# Substitutions in a minibinder directed at the FliG C-terminal domain

A proline in a loop between helices lay at the centre of the site, with a phenylalanine and glutamates on one side and a lysine and a leucine on the other. The target was a bacterial FliG C-terminal domain-containing protein, and the starting design was a 93-residue minibinder. All structures and binding effects described here came from computation rather than experiment.

Target sequence: NTAIQEILKRADKKALTLALKGADDELKEKFFSNMSKRGVEAMKEEMEFMGPVKLKDVEKAQHEIVEIVRELDSE

Starting design: SDALARRRVERLGRIVRNTESNVADDRDNIKPEDYIFTEPAQRRALREAEEAVPFLTPDDLRRAIRVVELIKVLMDPAIAERALSLLREEYGQ

Predicted structure:
Amino acid sequence: NTAIQEILKRADKKALTLALKGADDELKEKFFSNMSKRGVEAMKEEMEFMGPVKLKDVEKAQHEIVEIVRELDSE
Amino acid sequence: SDALARRRVERLGRIVRNTESNVADDRDNIKPEDYIFTEPAQRRALREAEEAVPFLTPDDLRRAIRVVELIKVLMDPAIAERALSLLREEYGQ
Repeated sequence: NTAIQEILKRADKKALTLALKGADDELKEKFFSNMSKRGVEAMKEEMEFMGPVKLKDVEKAQHEIVEIVRELDSE
Repeated sequence: SDALARRRVERLGRIVRNTESNVADDRDNIKPEDYIFTEPAQRRALREAEEAVPFLTPDDLRRAIRVVELIKVLMDPAIAERALSLLREEYGQ
């Protein structure tokens, strides 16, 4: 949870939303449980309003999140 | 009310604009394996269209029809057909 909270703090919110759109439900729930109710509702709405998204754009966004994880591991 | 109608039009408009932006580079050759567009998301877009259709201008309708025609390869055929039927019926009036 502490790592997820730090990712939420550092990540570009649009990139995180896109990255999570490609994630399974278990991973999404780990992030959602670390967010406010209003923040979760806003993110879910944004996901629904994206329409079709490119798989490579999801993968790029996920790579951005992985880079944050690497930074946290080196600290 | 008028505020609710504007909100419904804006919600659908947002989906249409985002969709256009997301597929712009592949407009001539959209491949299903390159995209994520889940059936629940498709059904949500259809519901937003159903709620907005009575309030759309002819220009809005043409744009929405074009977008569905463009991306129907990514969609469940039944959902795409329902969306086109809904939009075309209203446009023809």

Each variant carried substitutions in the binder and was compared with the working design, the best obtained up to that point.

## Ile15→Arg/Tyr35→Phe

Ile15→Arg/Tyr35→Phe greatly reduced predicted binding. Ile15, in binder helix 1, had rested on target Phe49, and the binder loop residue Tyr35 on target Pro52, Val53 and Lys54. The variant could not be placed reliably. A charge in a nonpolar contact or the missing tyrosine hydroxyl might have been responsible.

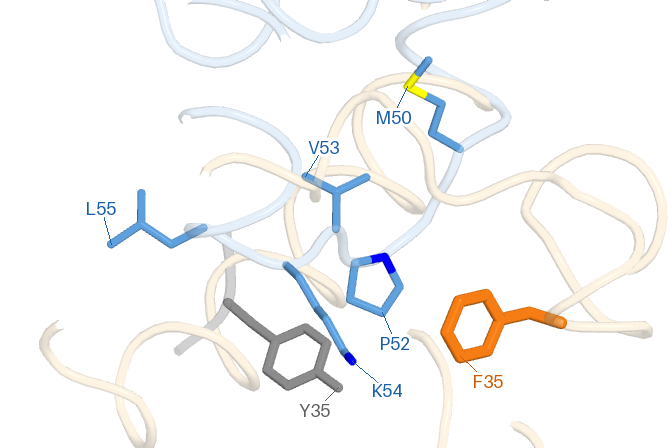
Tyr35→Phe overlaid on the earlier pose, with the old side chain gray, the new one orange and target Met50 to Leu55 blue. Each close-up shows one of several predicted models, with close polar atoms joined by dashes; the description keeps to bonds found in a majority of the models.

## Asp26→Glu/Phe37→Trp

The Asp26→Glu/Phe37→Trp variant was a much poorer predicted binder. Asp26 had formed a salt bridge with target Lys54, which the longer glutamate only grazed. Trp37 lay against target Gly51 and Pro52, as Phe37 had. The lost ion pair and the bulkier ring were both plausible causes.

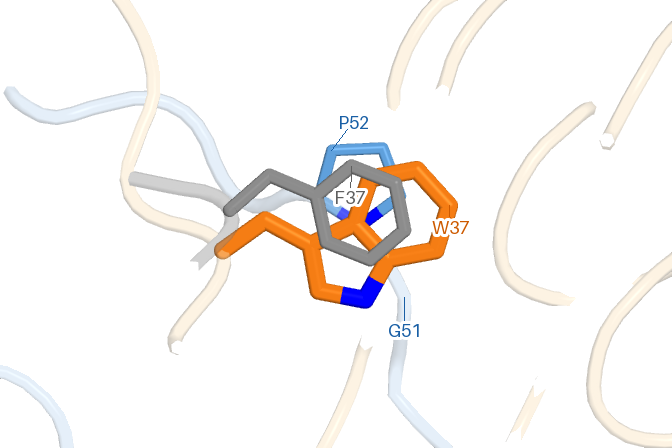
Phe37→Trp beside target Gly51 and Pro52.

## Arg14→Tyr/Asp34→Leu/Ile36→Met

Predicted binding fell sharply with Arg14→Tyr/Asp34→Leu/Ile36→Met, and no dependable complex emerged. Arg14 had covered target Phe49, while Asp34 and Ile36 had made backbone hydrogen bonds with target Leu55 and Val53, respectively. Such bonds need no particular side chain, but the replacements may have reshaped the loop presenting them.

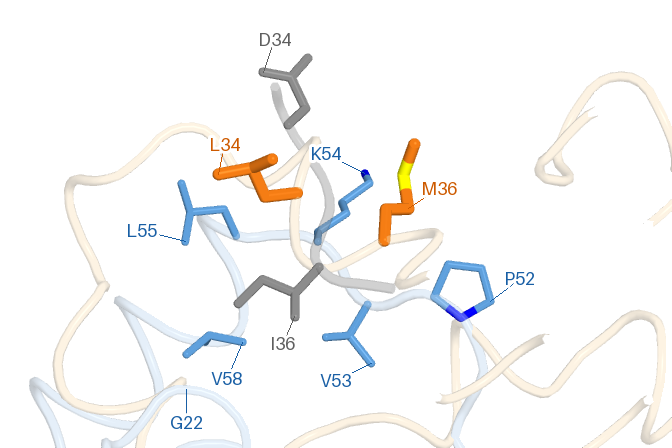
Ile36→Met and Asp34→Leu overlaid on the earlier pose, near target Pro52 to Leu55 and Val58.

## Asn18→Thr/Asp34→Ser/Ile71→His

Asn18→Thr/Asp34→Ser/Ile71→His gave a far poorer predicted binder whose placement was uncertain. Asn18 had hydrogen-bonded to the backbone of target Phe49, Asp34 had paired with target Leu55, and Ile71 in helix 3 had touched target Pro52. Threonine may have been too short to replace the amide, although its effect was not isolated.

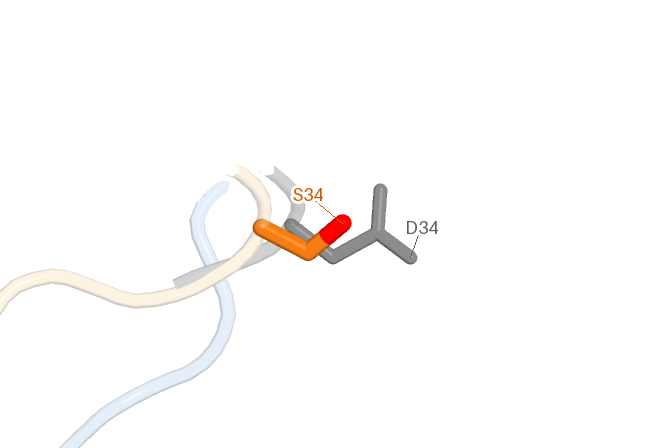
Asp34→Ser, with no target residue near enough to be drawn.

## Glu33→Asp/Tyr35→Arg

With Glu33→Asp/Tyr35→Arg, predicted binding was strongly reduced and no reliable pose was found. Glu33 had only brushed target Leu55, so the likelier cause was the exchange of the ring lying across target Pro52 to Lys54 for a flexible cation near that lysine.

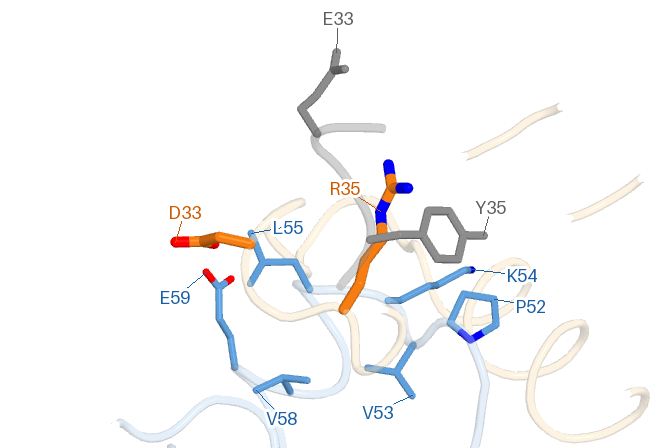
Tyr35→Arg and Glu33→Asp overlaid on the earlier pose, with target Pro52 to Leu55, Val58 and Glu59.

## Arg66→Asn/Ile71→Thr/Tyr91→Leu

A large reduction in predicted binding followed Arg66→Asn/Ile71→Thr/Tyr91→Leu, leaving the complex ill-defined. Only Ile71 had steadily contacted the target, at Pro52. Arg66 in helix 3 and Tyr91 in helix 4 might have supported the binder's fold, but the contacts did not settle the cause.

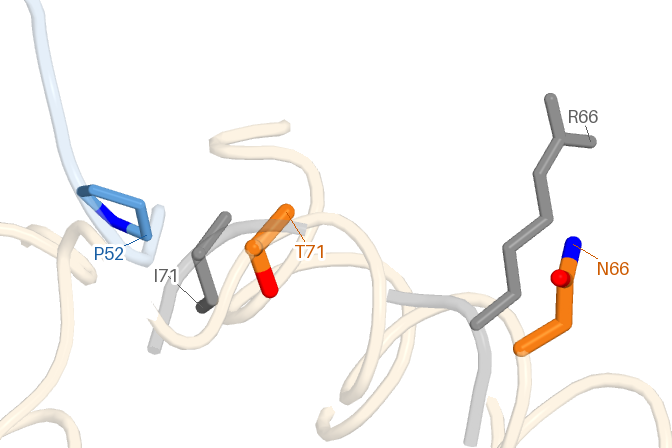
Ile71→Thr and Arg66→Asn overlaid on the earlier pose, with target Pro52.

## Asn18→Arg/Asp34→Val

Asn18→Arg/Asp34→Val was a much poorer predicted binder, without a trustworthy pose. Arginine may have been too long for the place where Asn18 met the target's Phe49 backbone and Met50. Equally, β-branched valine may have distorted the loop backbone that paired with target Leu55.

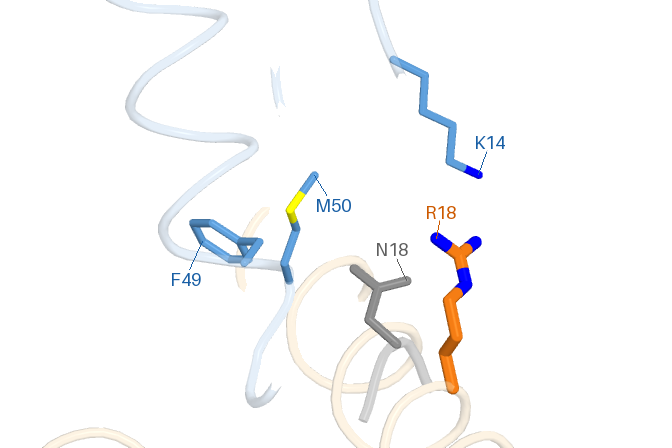
Asn18→Arg overlaid on the earlier pose, with target Lys14, Phe49 and Met50.

## Leu12→Val/Ala41→Gly/Ala83→Met

Leu12→Val/Ala41→Gly/Ala83→Met severely reduced predicted binding, and the binder adopted a different pose. None of these positions held a steady target contact before or after, so direct contacts offered no explanation. Altered internal packing, or a glycine loosening helix 2, could have acted indirectly.

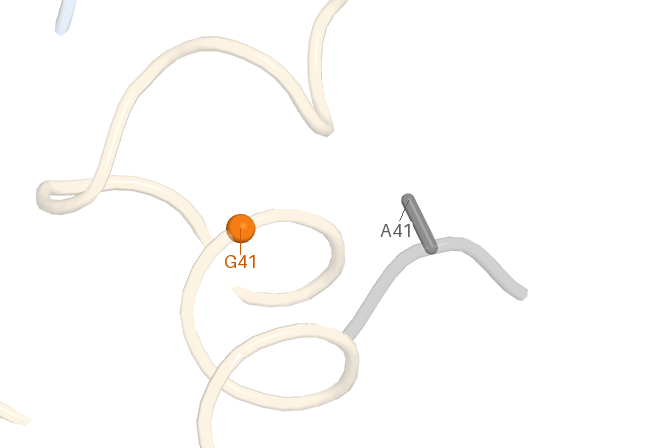
Ala41→Gly with the old binder overlaid on the new pose and no target residue within drawing range.

## Arg14→Tyr/Asn22→Trp/Glu33→Ile

Predicted binding was greatly reduced by Arg14→Tyr/Asn22→Trp/Glu33→Ile, and no clear binding mode remained. Arg14 had lain on target Phe49 and Glu33 near target Leu55, while Asn22 had hydrogen-bonded to the target backbone at Met50 and Pro52. A bulky indole was unlikely to reproduce the bonding of that small amide.

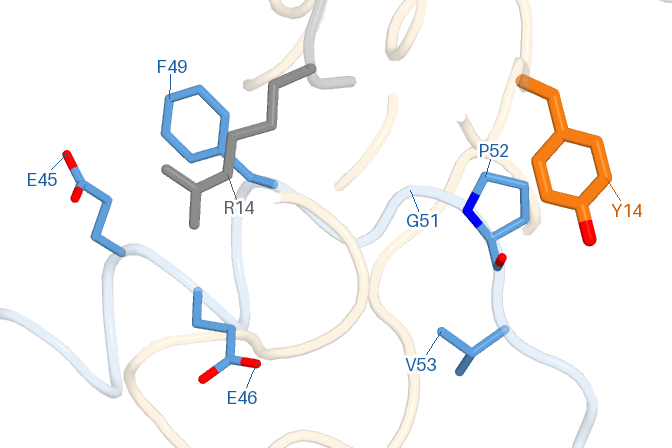
Arg14→Tyr overlaid on the earlier pose, with target residues including Glu45, Glu46 and Phe49.

## Ile15→Val/Tyr35→Leu/Arg44→Met

The combination Ile15→Val/Tyr35→Leu/Arg44→Met produced a far poorer predicted binder that could not be positioned with confidence. It shortened a side chain on target Phe49, removed the ring over target Pro52, and eliminated the helix 2 charge that had paired with target Glu48. Any of these losses could have contributed.

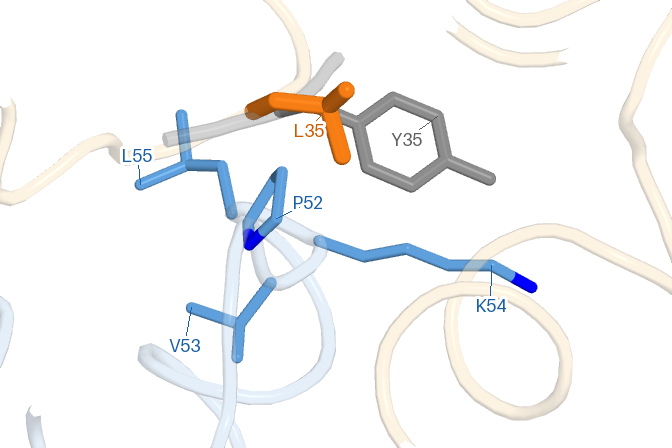
Tyr35→Leu with target Pro52, Val53, Lys54 and Leu55.

## Phe37→Asn/Arg44→Tyr

Phe37→Asn/Arg44→Tyr left predicted binding essentially unchanged. Asn37 kept contact with target Pro52 but not Gly51. Tyr44 gave up the salt bridge to target Glu48, yet lay against both that residue and target Phe49, so aromatic packing may have compensated. The starting sequence remained the working design.

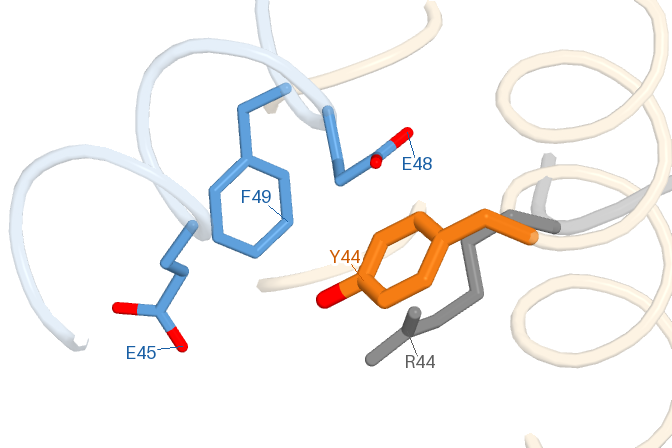
Arg44→Tyr with target Glu45, Glu48 and Phe49.

## Phe37→Ala/Ile71→Thr

Phe37→Ala/Ile71→Thr improved predicted binding and became the working design. Both original side chains had pressed against target Pro52, whereas Ala37 scarcely reached it and Thr71 had no lasting target contact. Meanwhile, binder Ala41 gained contact with target Glu48. Less bulk around the proline may have let helix 2 settle against the target, although neither substitution could be credited alone.

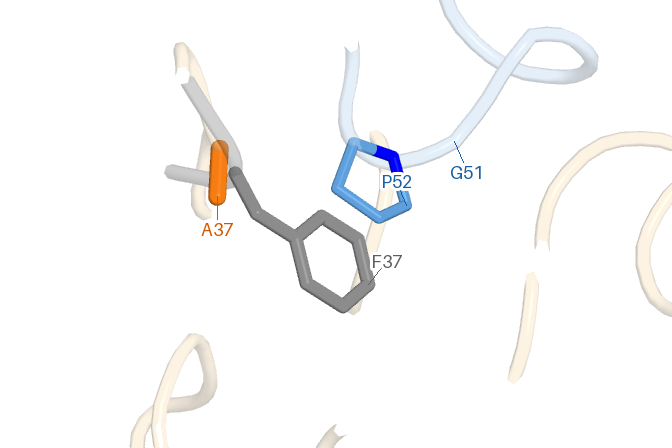
Phe37→Ala beside target Gly51 and Pro52.

## Arg14→Lys/Tyr35→His

On this new background, Arg14→Lys/Tyr35→His sharply reduced predicted binding and yielded no credible pose. Lysine preserved the charge beside target Phe49 but lacked arginine's flat guanidinium group. Histidine, smaller and more polar than tyrosine, may have covered target Pro52 to Lys54 poorly.

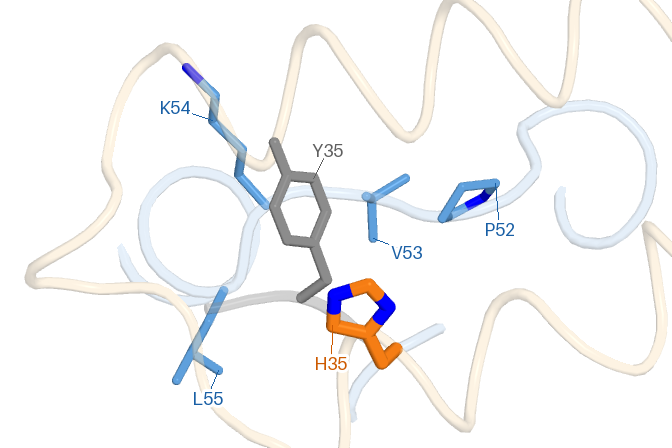
Tyr35→His overlaid on the earlier pose, with target Pro52 to Leu55.

## Arg14→Glu/Asp25→Glu

Predicted binding was about the same after Arg14→Glu/Asp25→Glu, which was not carried forward. Glu14 still leaned on target Phe49 despite the charge reversal, and Glu25 retained the salt bridge to target Lys54. This suggested that position 14 did not need a positive charge and that position 25 accepted either acid.

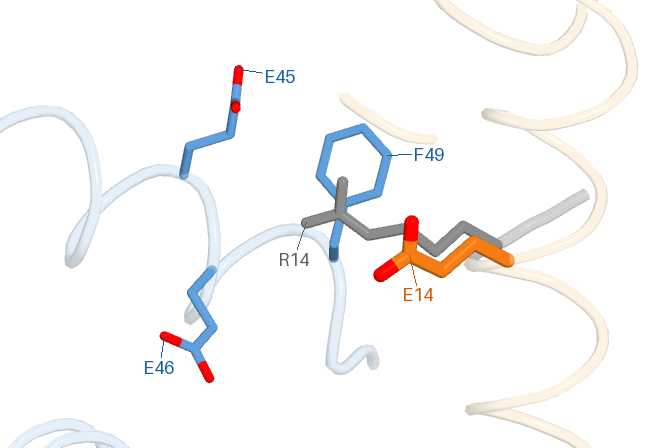
Arg14→Glu with target Glu45, Glu46 and Phe49.

## Ile15→Val/Glu48→Gln

The Ile15→Val/Glu48→Gln variant was a poorer predicted binder. Val15 stayed on target Phe49, but the binder's own Glu48 had also packed there, and glutamine barely reached the ring. Binder Ala41 lost contact with target Glu48, and binder Arg44 lost a salt bridge to target Glu45 and its packing on Phe49. Helix 2 therefore appeared to have eased away.

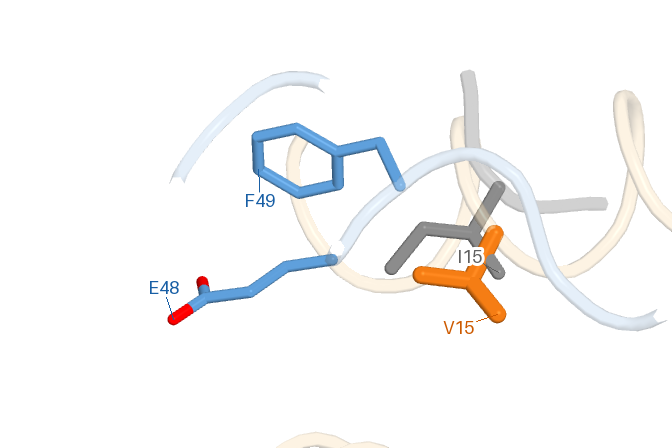
Ile15→Val with target Glu48 and Phe49.

## Asp34→Asn/Pro40→Ala/Glu51→Arg

Asp34→Asn/Pro40→Ala/Glu51→Arg gave a better predicted binder and was adopted. Asn34 kept the backbone bond to target Leu55, position 40 still only skimmed target Glu48, and position 51 remained without steady contact. Elsewhere, binder Asn22 gained packing on target Pro52 and Val53, while binder Arg44 lost its salt bridge to target Glu45. The substituted positions' contacts did not explain the gain, which may have reflected a small shift in fit or a less negative binder near the target's glutamates.

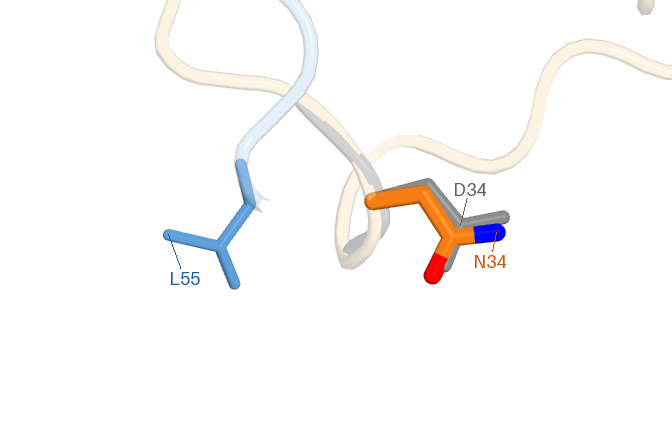
Asp34→Asn beside target Leu55.

## The final design

The best design overall carried Asp34→Asn/Phe37→Ala/Pro40→Ala/Glu51→Arg/Ile71→Thr. It was a better predicted binder than the start, with a confidently modelled interface.

Final sequence: SDALARRRVERLGRIVRNTESNVADDRDNIKPENYIATEAAQRRALREAERAVPFLTPDDLRRAIRVVELTKVLMDPAIAERALSLLREEYGQ

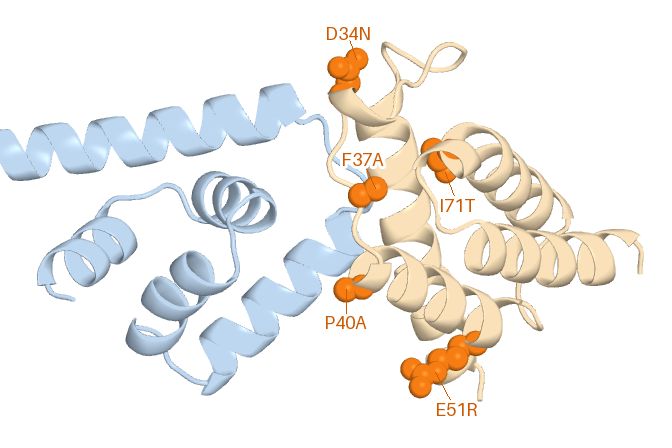
The final complex, with the target pale blue, the binder pale orange and side chains differing from the start as orange spheres.

## What the predictions favored

The predictions favored a binder that engaged the backbone of the target's Pro52 loop and its neighbors. This meant short amides at binder positions 18 and 22, tyrosine at 35, and backbone pairing through Ile36 and an asparagine or aspartate at 34. Every variant replacing Asn18, Asn22, Tyr35 or Ile36 fared much worse, as did those with leucine, serine or valine at 34, although always alongside other substitutions.

Around target Phe49, the favored design supplied packing from binder Arg11, Arg14, Ile15, Arg44 and Glu48. Binder Arg11, Arg44 and Asp25 also complemented the charges of target Glu45, Glu48 and Lys54, respectively. Glutamate at 14 and 25 and tyrosine at 44 were tolerated in the combinations tried.

Binder Thr19 and Leu74 stayed against target Pro52, but more bulk around that proline was not necessarily better, since smaller residues at 37 and 71 were favored as a pair. The predictions argued against disturbing the tyrosine and the backbone-binding amides, and against assuming that positions without target contacts were free to change.